# Interface edits in a nanobody against a Listeria DUF4440 protein

The nanobody covered a surface of the Listeria DUF4440 domain-containing protein where a largely hydrophobic loop lay beside a charged patch of strands and their connecting turn. All structures and binding effects described here were computed and are not experimental findings.

Target sequence: MTSRNNYFYQLEKTHLNAENRTTMDEILNLLDDDFMEFGKSGKKTYKSDYLNITLPADQYEIFDFKSHSLDANSHLTTYTLVNHTTNETTLRSSVWKNRKGSWKLYFHQGTLIKS

Starting nanobody sequence: EVKLVESGGGLVQPGGSLRLSCAASGRITSNNPMGWYRQTPGKQRDLVAGINGGGATNYGDSVKGRFTISRDNTKNTVYLQMNSLKPEDTAVYYCAAADPDNDGIIRVDYWGQGTQVTVSS

In silico complex, binder last:
């Protein structure tokens, strides 16, 4: 995995709290002020919807991770996410924006793969 | 329609115990993370305890060692055992649940109406 590809891979793991050690302050700092998410159920989530402390993380595994530079300040990630806690699999996309030297999560979407 | 119904709140002396229950209905299953938050007037809701579908738990720092969350999946019910209660535990306690959508553990999607817990001599 390239250095840039690994950088965004670690950011996605932080966003997902995949190792159950990410603080809410770290997650909130990662989110762009204009962050929006489309959940697999059709729910919209904004940065203002986040709480100080969250419920326990599920066990996630990322497959087929790809990082795509759109321009100098915009980055697209795509991956398959297996949730071992619920046995669901989703396709994920994120748009990252560089805000004055700091990469922020601008948009995230999950799509359920029906088994 | 999702509904979360809390019970078990009340008045208790310092050092006492209470057990809160939250019955979930609608599309909530054992795969939905659930938990308890509490709120005092003028402050944000704070995590008390959470449990996910795999049985993993977390607790707010101020309640670790005194409170225990558990889940009965056959009754779709989550419990909070509160021991060694202190006046600082006085709050409205809310049952919470999240959809296991994208990052459901990052936000709460459903709230109960709340149950008052008062710890006073």
């Amino acid at each position: 995995m390239t250095s840039r590809n690994n950088y965004f891979y670690q950011l996605e793991k932080t966003h997902l709290n995949a190792e159950n050690r990410t603080t809410m302050d770290e997650i909130l700092n990662l989110l762009d002020d204009d962050f929006m998410e489309f959940g697999k159920s059709g729910k919209k989530t904004y940065k203002s919807d986040y709480l100080n402390i969250t419920l326990p993380a599920d066990q996630y595994e990322i497959f087929d991770f790809k990082s795509h530079s759109l321009d100098a300040n915009s980055h697209l990630t795509t991956y398959t996410l297996v949730n071992h806690t619920t046995n669901e699999t989703t396709l994920r996309s994120s748009v990252w924006k560089n805000r004055k030297g700091s990469w922020k999560l601008y948009f995230h979407q999950g799509t359920l793969i029906k088994s | 329609e999702v509904k979360l119904v809390e019970s078990g709140g009340g008045l208790v002396q310092p050092g006492g115990s209470l057990r809160l229950s939250c019955a979930a209905s609608g599309r909530i299953t054992s795969n939905n993370p659930m938990g308890w938050y509490r709120q005092t007037p003028g402050k944000q809701r704070d995590l008390v305890a959470g449990i996910n579908g795999g049985g993993a738990t977390n607790y707010g720092d101020s309640v670790k060692g005194r409170f225990t969350i558990s889940r009965d999946n056959t009754k779709n019910t989550v419990y909070l055992q509160m021991n060694s209660l202190k006046p600082e535990d006085t709050a409205v306690y809310y049952c919470a649940a999240a959809d296991p959508d994208n990052d459901g553990i990052i936000r709460v999607d459903y709230w109960g109406q709340g149950t008052q817990v008062t710890v006073s001599s």

Residues are numbered sequentially along each chain, without an antibody scheme. At the start, the binder's framework and all three CDRs met target residues L51 to A57, while CDR3 also reached target E37, K40, S41, K43 and R92. Each step was made on the current lead, the best design up to that point.

## Step 1: P33T, N52R and D103G

The P33T, N52R, D103G variant was predicted to have lower affinity than the starting design. In the lead, CDR1 P33 rested on target L55, CDR2 N52 engaged target P56 and the A57 backbone, and CDR3 D103 sat near the like-charged target E37. The variant could not be placed reliably, so its contacts offered no explanation. The edits were dropped.

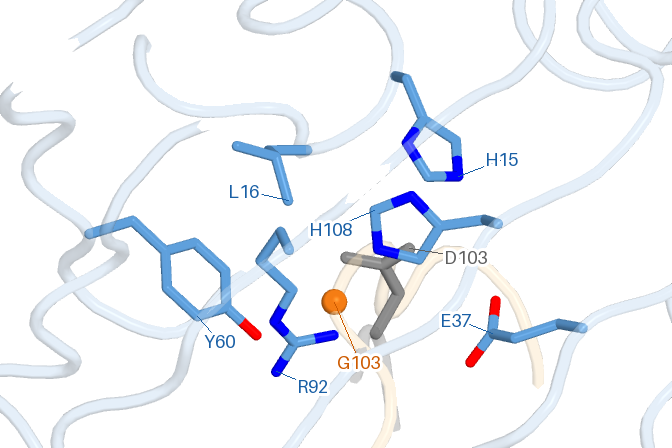
D103G is shown near target E37, Y60 and R92, with the old side chain gray, the new residue orange and target residues blue. The close-ups each come from a single predicted structure, whose polar contacts are dashed; the text goes by what most predictions agree on, which may be fewer bonds.

## Step 2: N58I, D103E and I105P

The N58I, D103E, I105P mutant looked like a setback in predicted binding. Binder E103 gained a salt bridge to target R92, but I58 in CDR2 and P105 in CDR3 each lost a hydrogen bond to target T54. Packing on target L51 and I53 also thinned. These losses may have outweighed the new charge pair, and the starting design remained the lead.

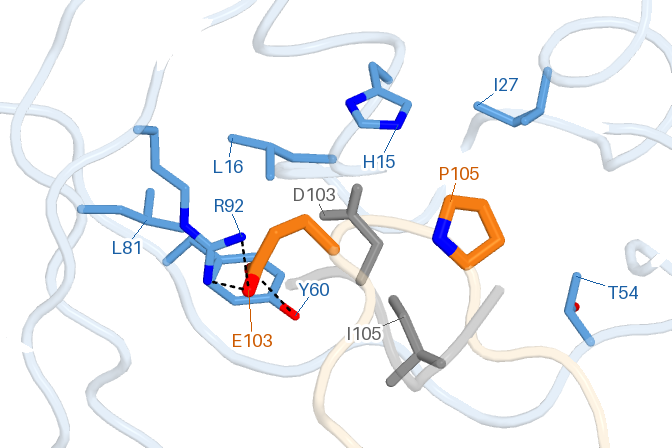
D103E and I105P are shown with target H15, I27, T54 and R92.

## Step 3: P33A, N58M and I106G

The P33A, N58M, I106G variant was predicted to bind the target far better and became the current lead. Binder A33 still touched target L55, and M58 traded a hydrogen bond for packing against target L55 and P56. In CDR3, position 106 gave up side-chain contact with target I27 and Y50, and its backbone bonded to target T54 and L55. Binder R27 also gained a hydrogen bond to target S41. Removing bulk may have let CDR3 settle against the hydrophobic loop, although no edit was tested alone.

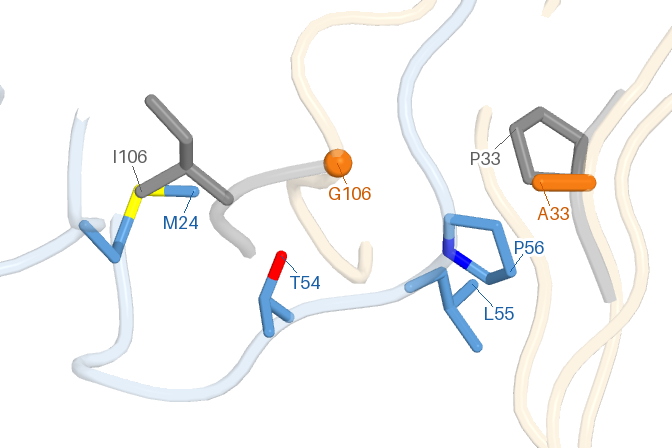
I106G and P33A are shown with target T54, L55 and P56, with the old binder laid onto the new pose.

## Step 4: R27T and G104I

With R27T and G104I, computed affinity sank far below that of the current lead. In CDR1, T27 lost the bond to target S41. In CDR3, I104 exchanged a backbone bond to target D58 for packing among target I27, L31, F35 and Y50, while binder D99 and D101 lost their hold on target K43. The new hydrophobic contact may have displaced the loop. Neither edit was kept.

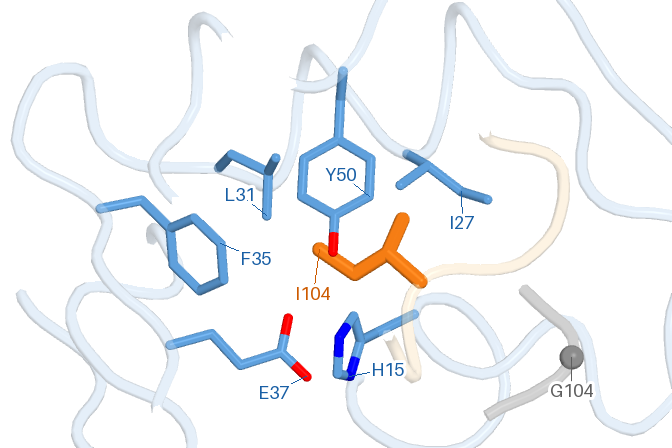
G104I is shown among target I27, L31, F35 and Y50, with the old binder laid onto the new pose.

## Step 5: A97G and R107G

The binder carrying A97G and R107G, both in CDR3, was predicted to underperform the current lead by a wide margin and was set aside. Position 97 only grazed target L55 in either form. Binder R107 had packed against and hydrogen-bonded to target Y50, which glycine scarcely reached, making this the likelier source of the loss.

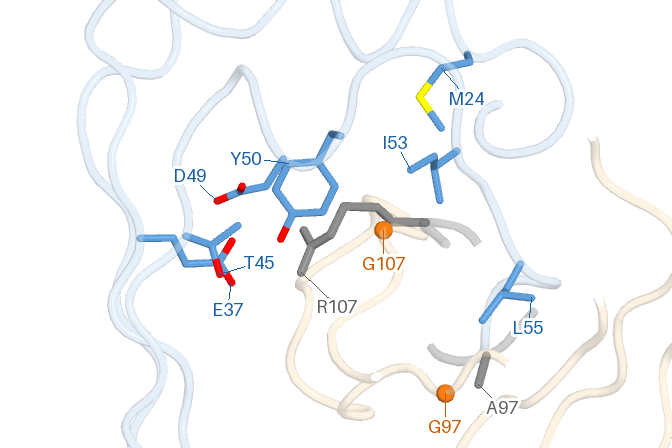
R107G and A97G are shown with target Y50, I53 and L55.

## Step 6: R27N, N31Q and M58V

The combination of R27N, N31Q and M58V was modelled as strongly affinity-lowering. Binder N27 lost the bond to target S41, while Q31 preserved the CDR1 contact with target T86. The shorter V58 touched target P56 but no longer L55. Lost reach at binder position 27, 58 or both plausibly mattered, and the lead was unchanged.

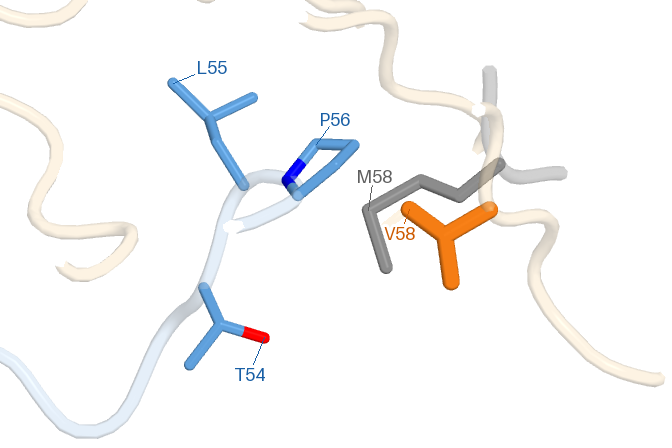
M58V is shown beside target T54, L55 and P56.

## Step 7: G54S and D99E

The G54S, D99E mutant looked like a large decline in predicted binding and was discarded. In the lead, CDR2 G54 had brushed target T85, and CDR3 D99 had lain against target K43. Glutamate kept the charge and added length, but without a dependable model of the complex neither edit could be blamed.

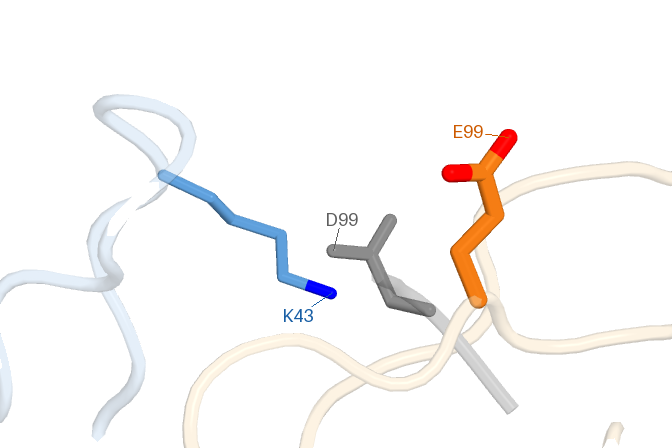
D99E is shown beside target K43.

## Step 8: G54H and I105T

The G54H, I105T variant was predicted to bind worse than the current lead. Binder H54 gained contact with target T85 and a bond to the H84 backbone. Binder T105 kept target L16 and bonded to N17, but lost Y50. A smaller, polar residue may have suited this hydrophobic spot less well. The edits were not retained.

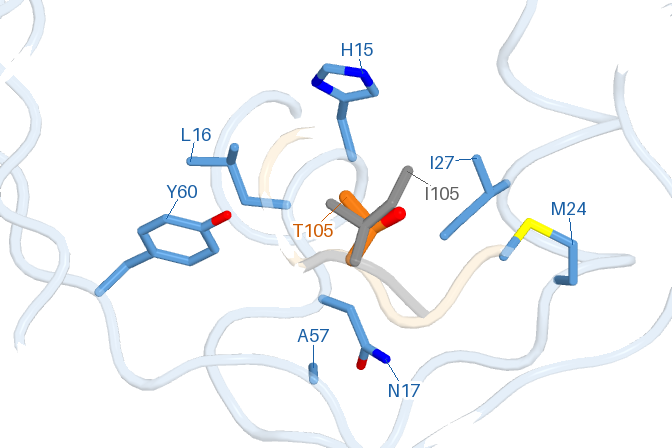
I105T is shown with target L16, N17, M24 and I27.

## Step 9: I51T, A96K and I105L

The expected affinity of the I51T, A96K, I105L variant fell far below that of the current lead, which was retained. Binder I51 in CDR2 and A96 at the base of CDR3 had made only marginal contact with target P56 and L55, respectively, while I105 had leaned on target L16 and Y50. No reliable pose emerged, leaving the cause unresolved.

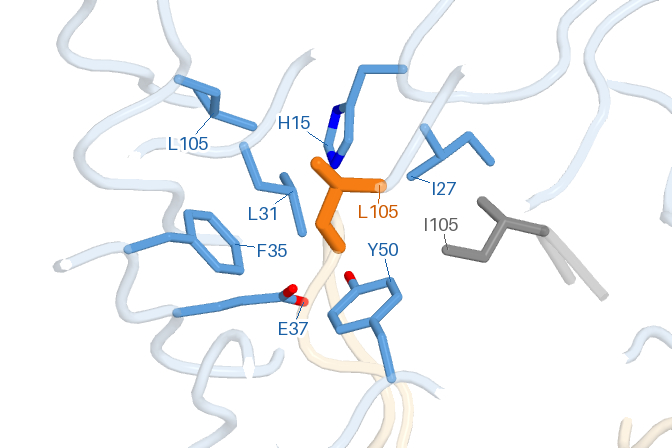
I105L is shown near target I27, F35 and Y50, with the variant laid onto the earlier design's pose.

## Step 10: D101T and V108W

The binder carrying D101T and V108W in CDR3 fell far short of the current lead in predicted binding and was dropped. Binder D101 had hydrogen-bonded to the backbone of target S41, G42 and K43, a turn well suited to holding a carboxylate. Binder V108 had rested on target L55. Losing that charge or crowding the loop with tryptophan could have been responsible, but the variant's placement was too uncertain to tell.

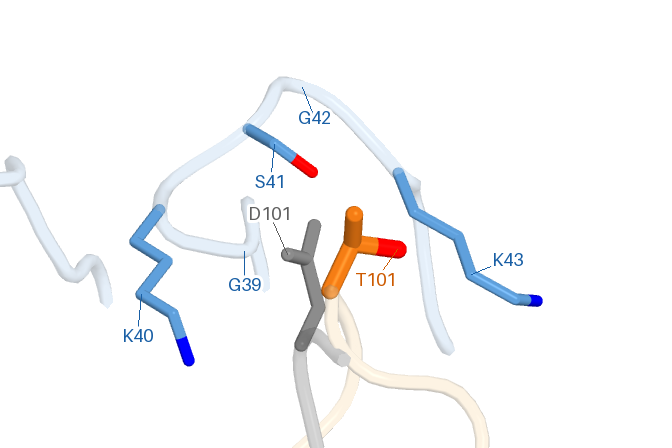
D101T is shown with target G39 to K43, with the variant laid onto the earlier design's pose.

## Step 11: N31S, D103Y and G104R

The combination of N31S, D103Y and G104R was modelled as affinity-enhancing and became the current lead. Binder S31 still touched target T86. Binder Y103 gave up salt bridges to target K40 and R92, but removed the like-charge pairing with target E37 and packed against E37, G39, R92 and H108. Binder R104 replaced the backbone bond to target D58 with a salt bridge to E37 and hydrogen bonds to H15 and Y50. Together, the edits appeared to complement the surroundings of target E37 better.

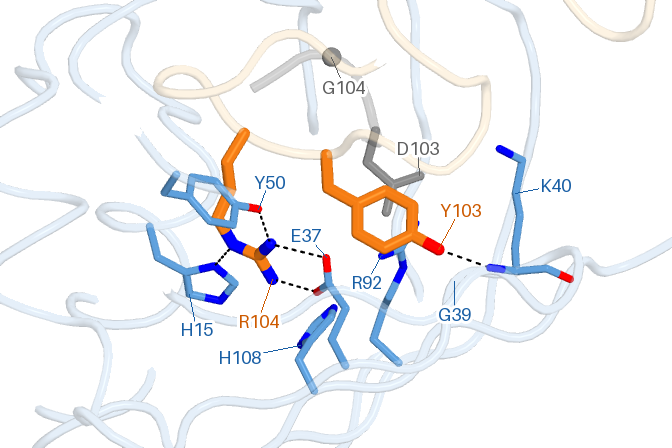
D103Y and G104R are shown with target H15, E37, Y50, R92 and H108.

## Step 12: Y103D, R104G and I105L

The Y103D, R104G, I105L mutant looked like a large loss of predicted affinity. Binder D103 regained its salt bridges but again faced target E37, now without R104 to offset the charge. Binder L105 touched target L16, whereas I105 had nestled among target T23, M24, I27 and A57. Both repulsion and poorer packing may have contributed, and the lead stood.

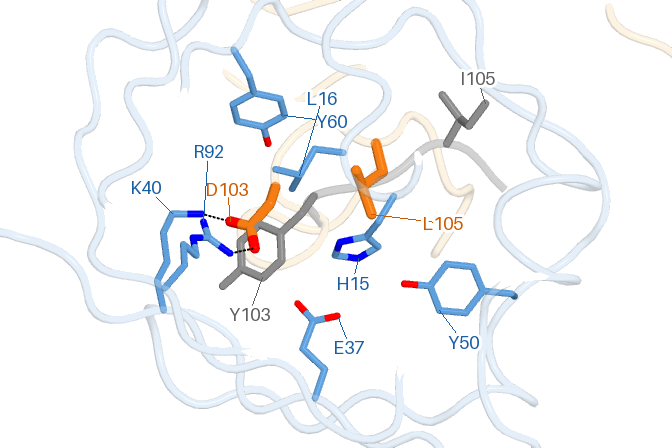
Y103D and I105L are shown with target L16, E37, K40 and R92.

## Step 13: R104G, I105L and G106W

The R104G, I105L, G106W variant was predicted to bind far worse and was not kept. Binder G104 lost the arginine's polar contacts, L105 moved to target H15, F35 and Y50, and W106 lay on target N17, T54 and A57 without the glycine's backbone bonds. Binder R27, P100 and D101 each lost a hydrogen bond to the target turn, suggesting that the repacked loop had shifted the wider interface.

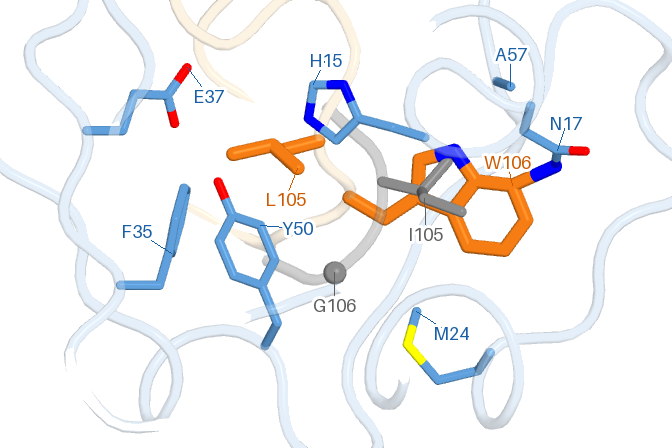
I105L and G106W are shown with target N17, F35, Y50 and A57, with the old binder laid onto the new pose.

## Step 14: M58N, Y103D and R104G

With M58N, Y103D and R104G, computed affinity dropped below that of the current lead. Binder N58 recovered a bond to the target T54 backbone but lost L55. Binder D103 again sat near target E37, and G104 could not supply the salt bridge to it. The restored polar contacts apparently did not compensate, and the edits were discarded.

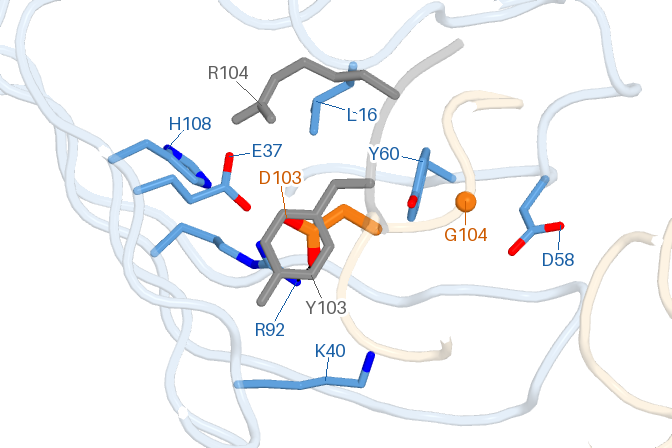
Y103D and R104G are shown with target E37, D58, Y60 and R92.

## Step 15: R104G and G106V

The binder carrying R104G and G106V was predicted to outperform the current lead and replaced it. Binder V106 packed against target L55 and A57 and formed a backbone bond with L55. Although the arginine's contacts disappeared, binder Y103 gained a hydrogen bond to target H15, and I105 gained contact with target N17 and T22. Arginine was therefore dispensable in this setting, perhaps because its neighbours made up the difference.

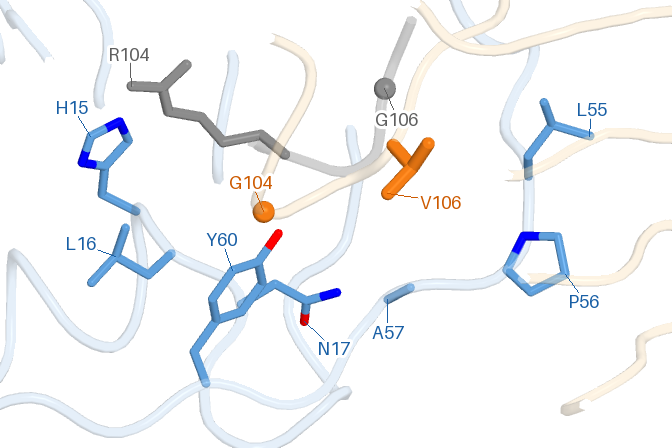
R104G and G106V are shown with target H15, N17, L55 and A57.

## Step 16: P100D, D101Y and R107I

The combination of P100D, D101Y and R107I was modelled as strongly affinity-lowering and was not adopted. In the lead, the binder P100 backbone had bonded to target K40, D101 had gripped the adjoining turn, and R107 had bonded to target Y50. The variant had no trustworthy pose, so the loss of these polar anchors remained only a plausible cause.

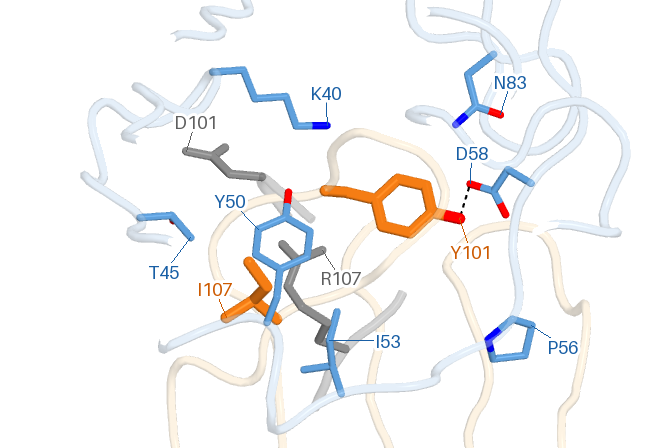
D101Y and R107I are shown with target K40, T45, Y50 and I53.

## Retained edits: N31S, P33A, N58M, D103Y and I106V

The step 15 design was the best overall. It was predicted to bind far better than the starting nanobody, and its interface was modelled with confidence.

Final nanobody sequence: EVKLVESGGGLVQPGGSLRLSCAASGRITSSNAMGWYRQTPGKQRDLVAGINGGGATMYGDSVKGRFTISRDNTKNTVYLQMNSLKPEDTAVYYCAAADPDNYGIVRVDYWGQGTQVTVSS

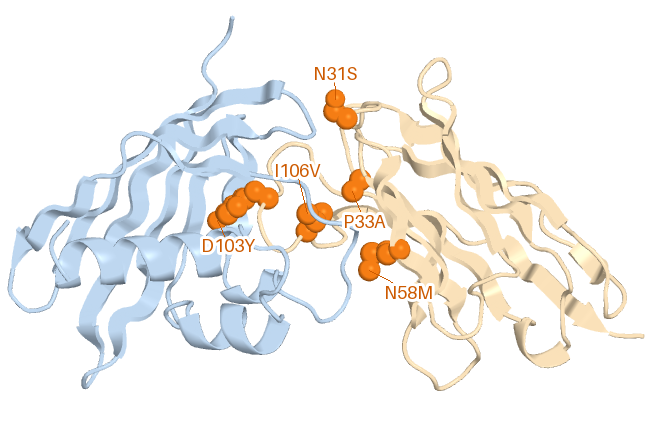
The whole final complex is shown with the target pale blue, the binder pale orange and side chains that differ from the start as orange spheres.

## What the predictions favored

Because every step combined edits, the preferences at single positions were inferred. Along the target loop from I53 to A57, the predictions favored close hydrophobic packing supported by backbone hydrogen bonds. The binder supplied a small A33, a long, flexible M58 and compact valines at 106 and 108, alongside Y37, N52 and W111.

On the charged patch, they favored binder aspartate at 101 for the target G39 to K43 turn, and an uncharged aromatic, tyrosine, at 103 beside target E37. Long binder arginines at 27 and 107 reached target S41 and Y50, respectively, while isoleucine at 105 fitted against target M24 and I27. Binder position 104 accommodated glycine or arginine, depending on its neighbours.

The predictions disfavored variants that replaced binder R27, D99, D101, I105 or R107, even when the change was as conservative as I105L. They also disfavored those that returned an acid to 103, shortened M58, or introduced isoleucine at 104 or tryptophan at 106 or 108. New hydrophobic contacts were not favored when they came at the cost of hydrogen bonds to the target turn.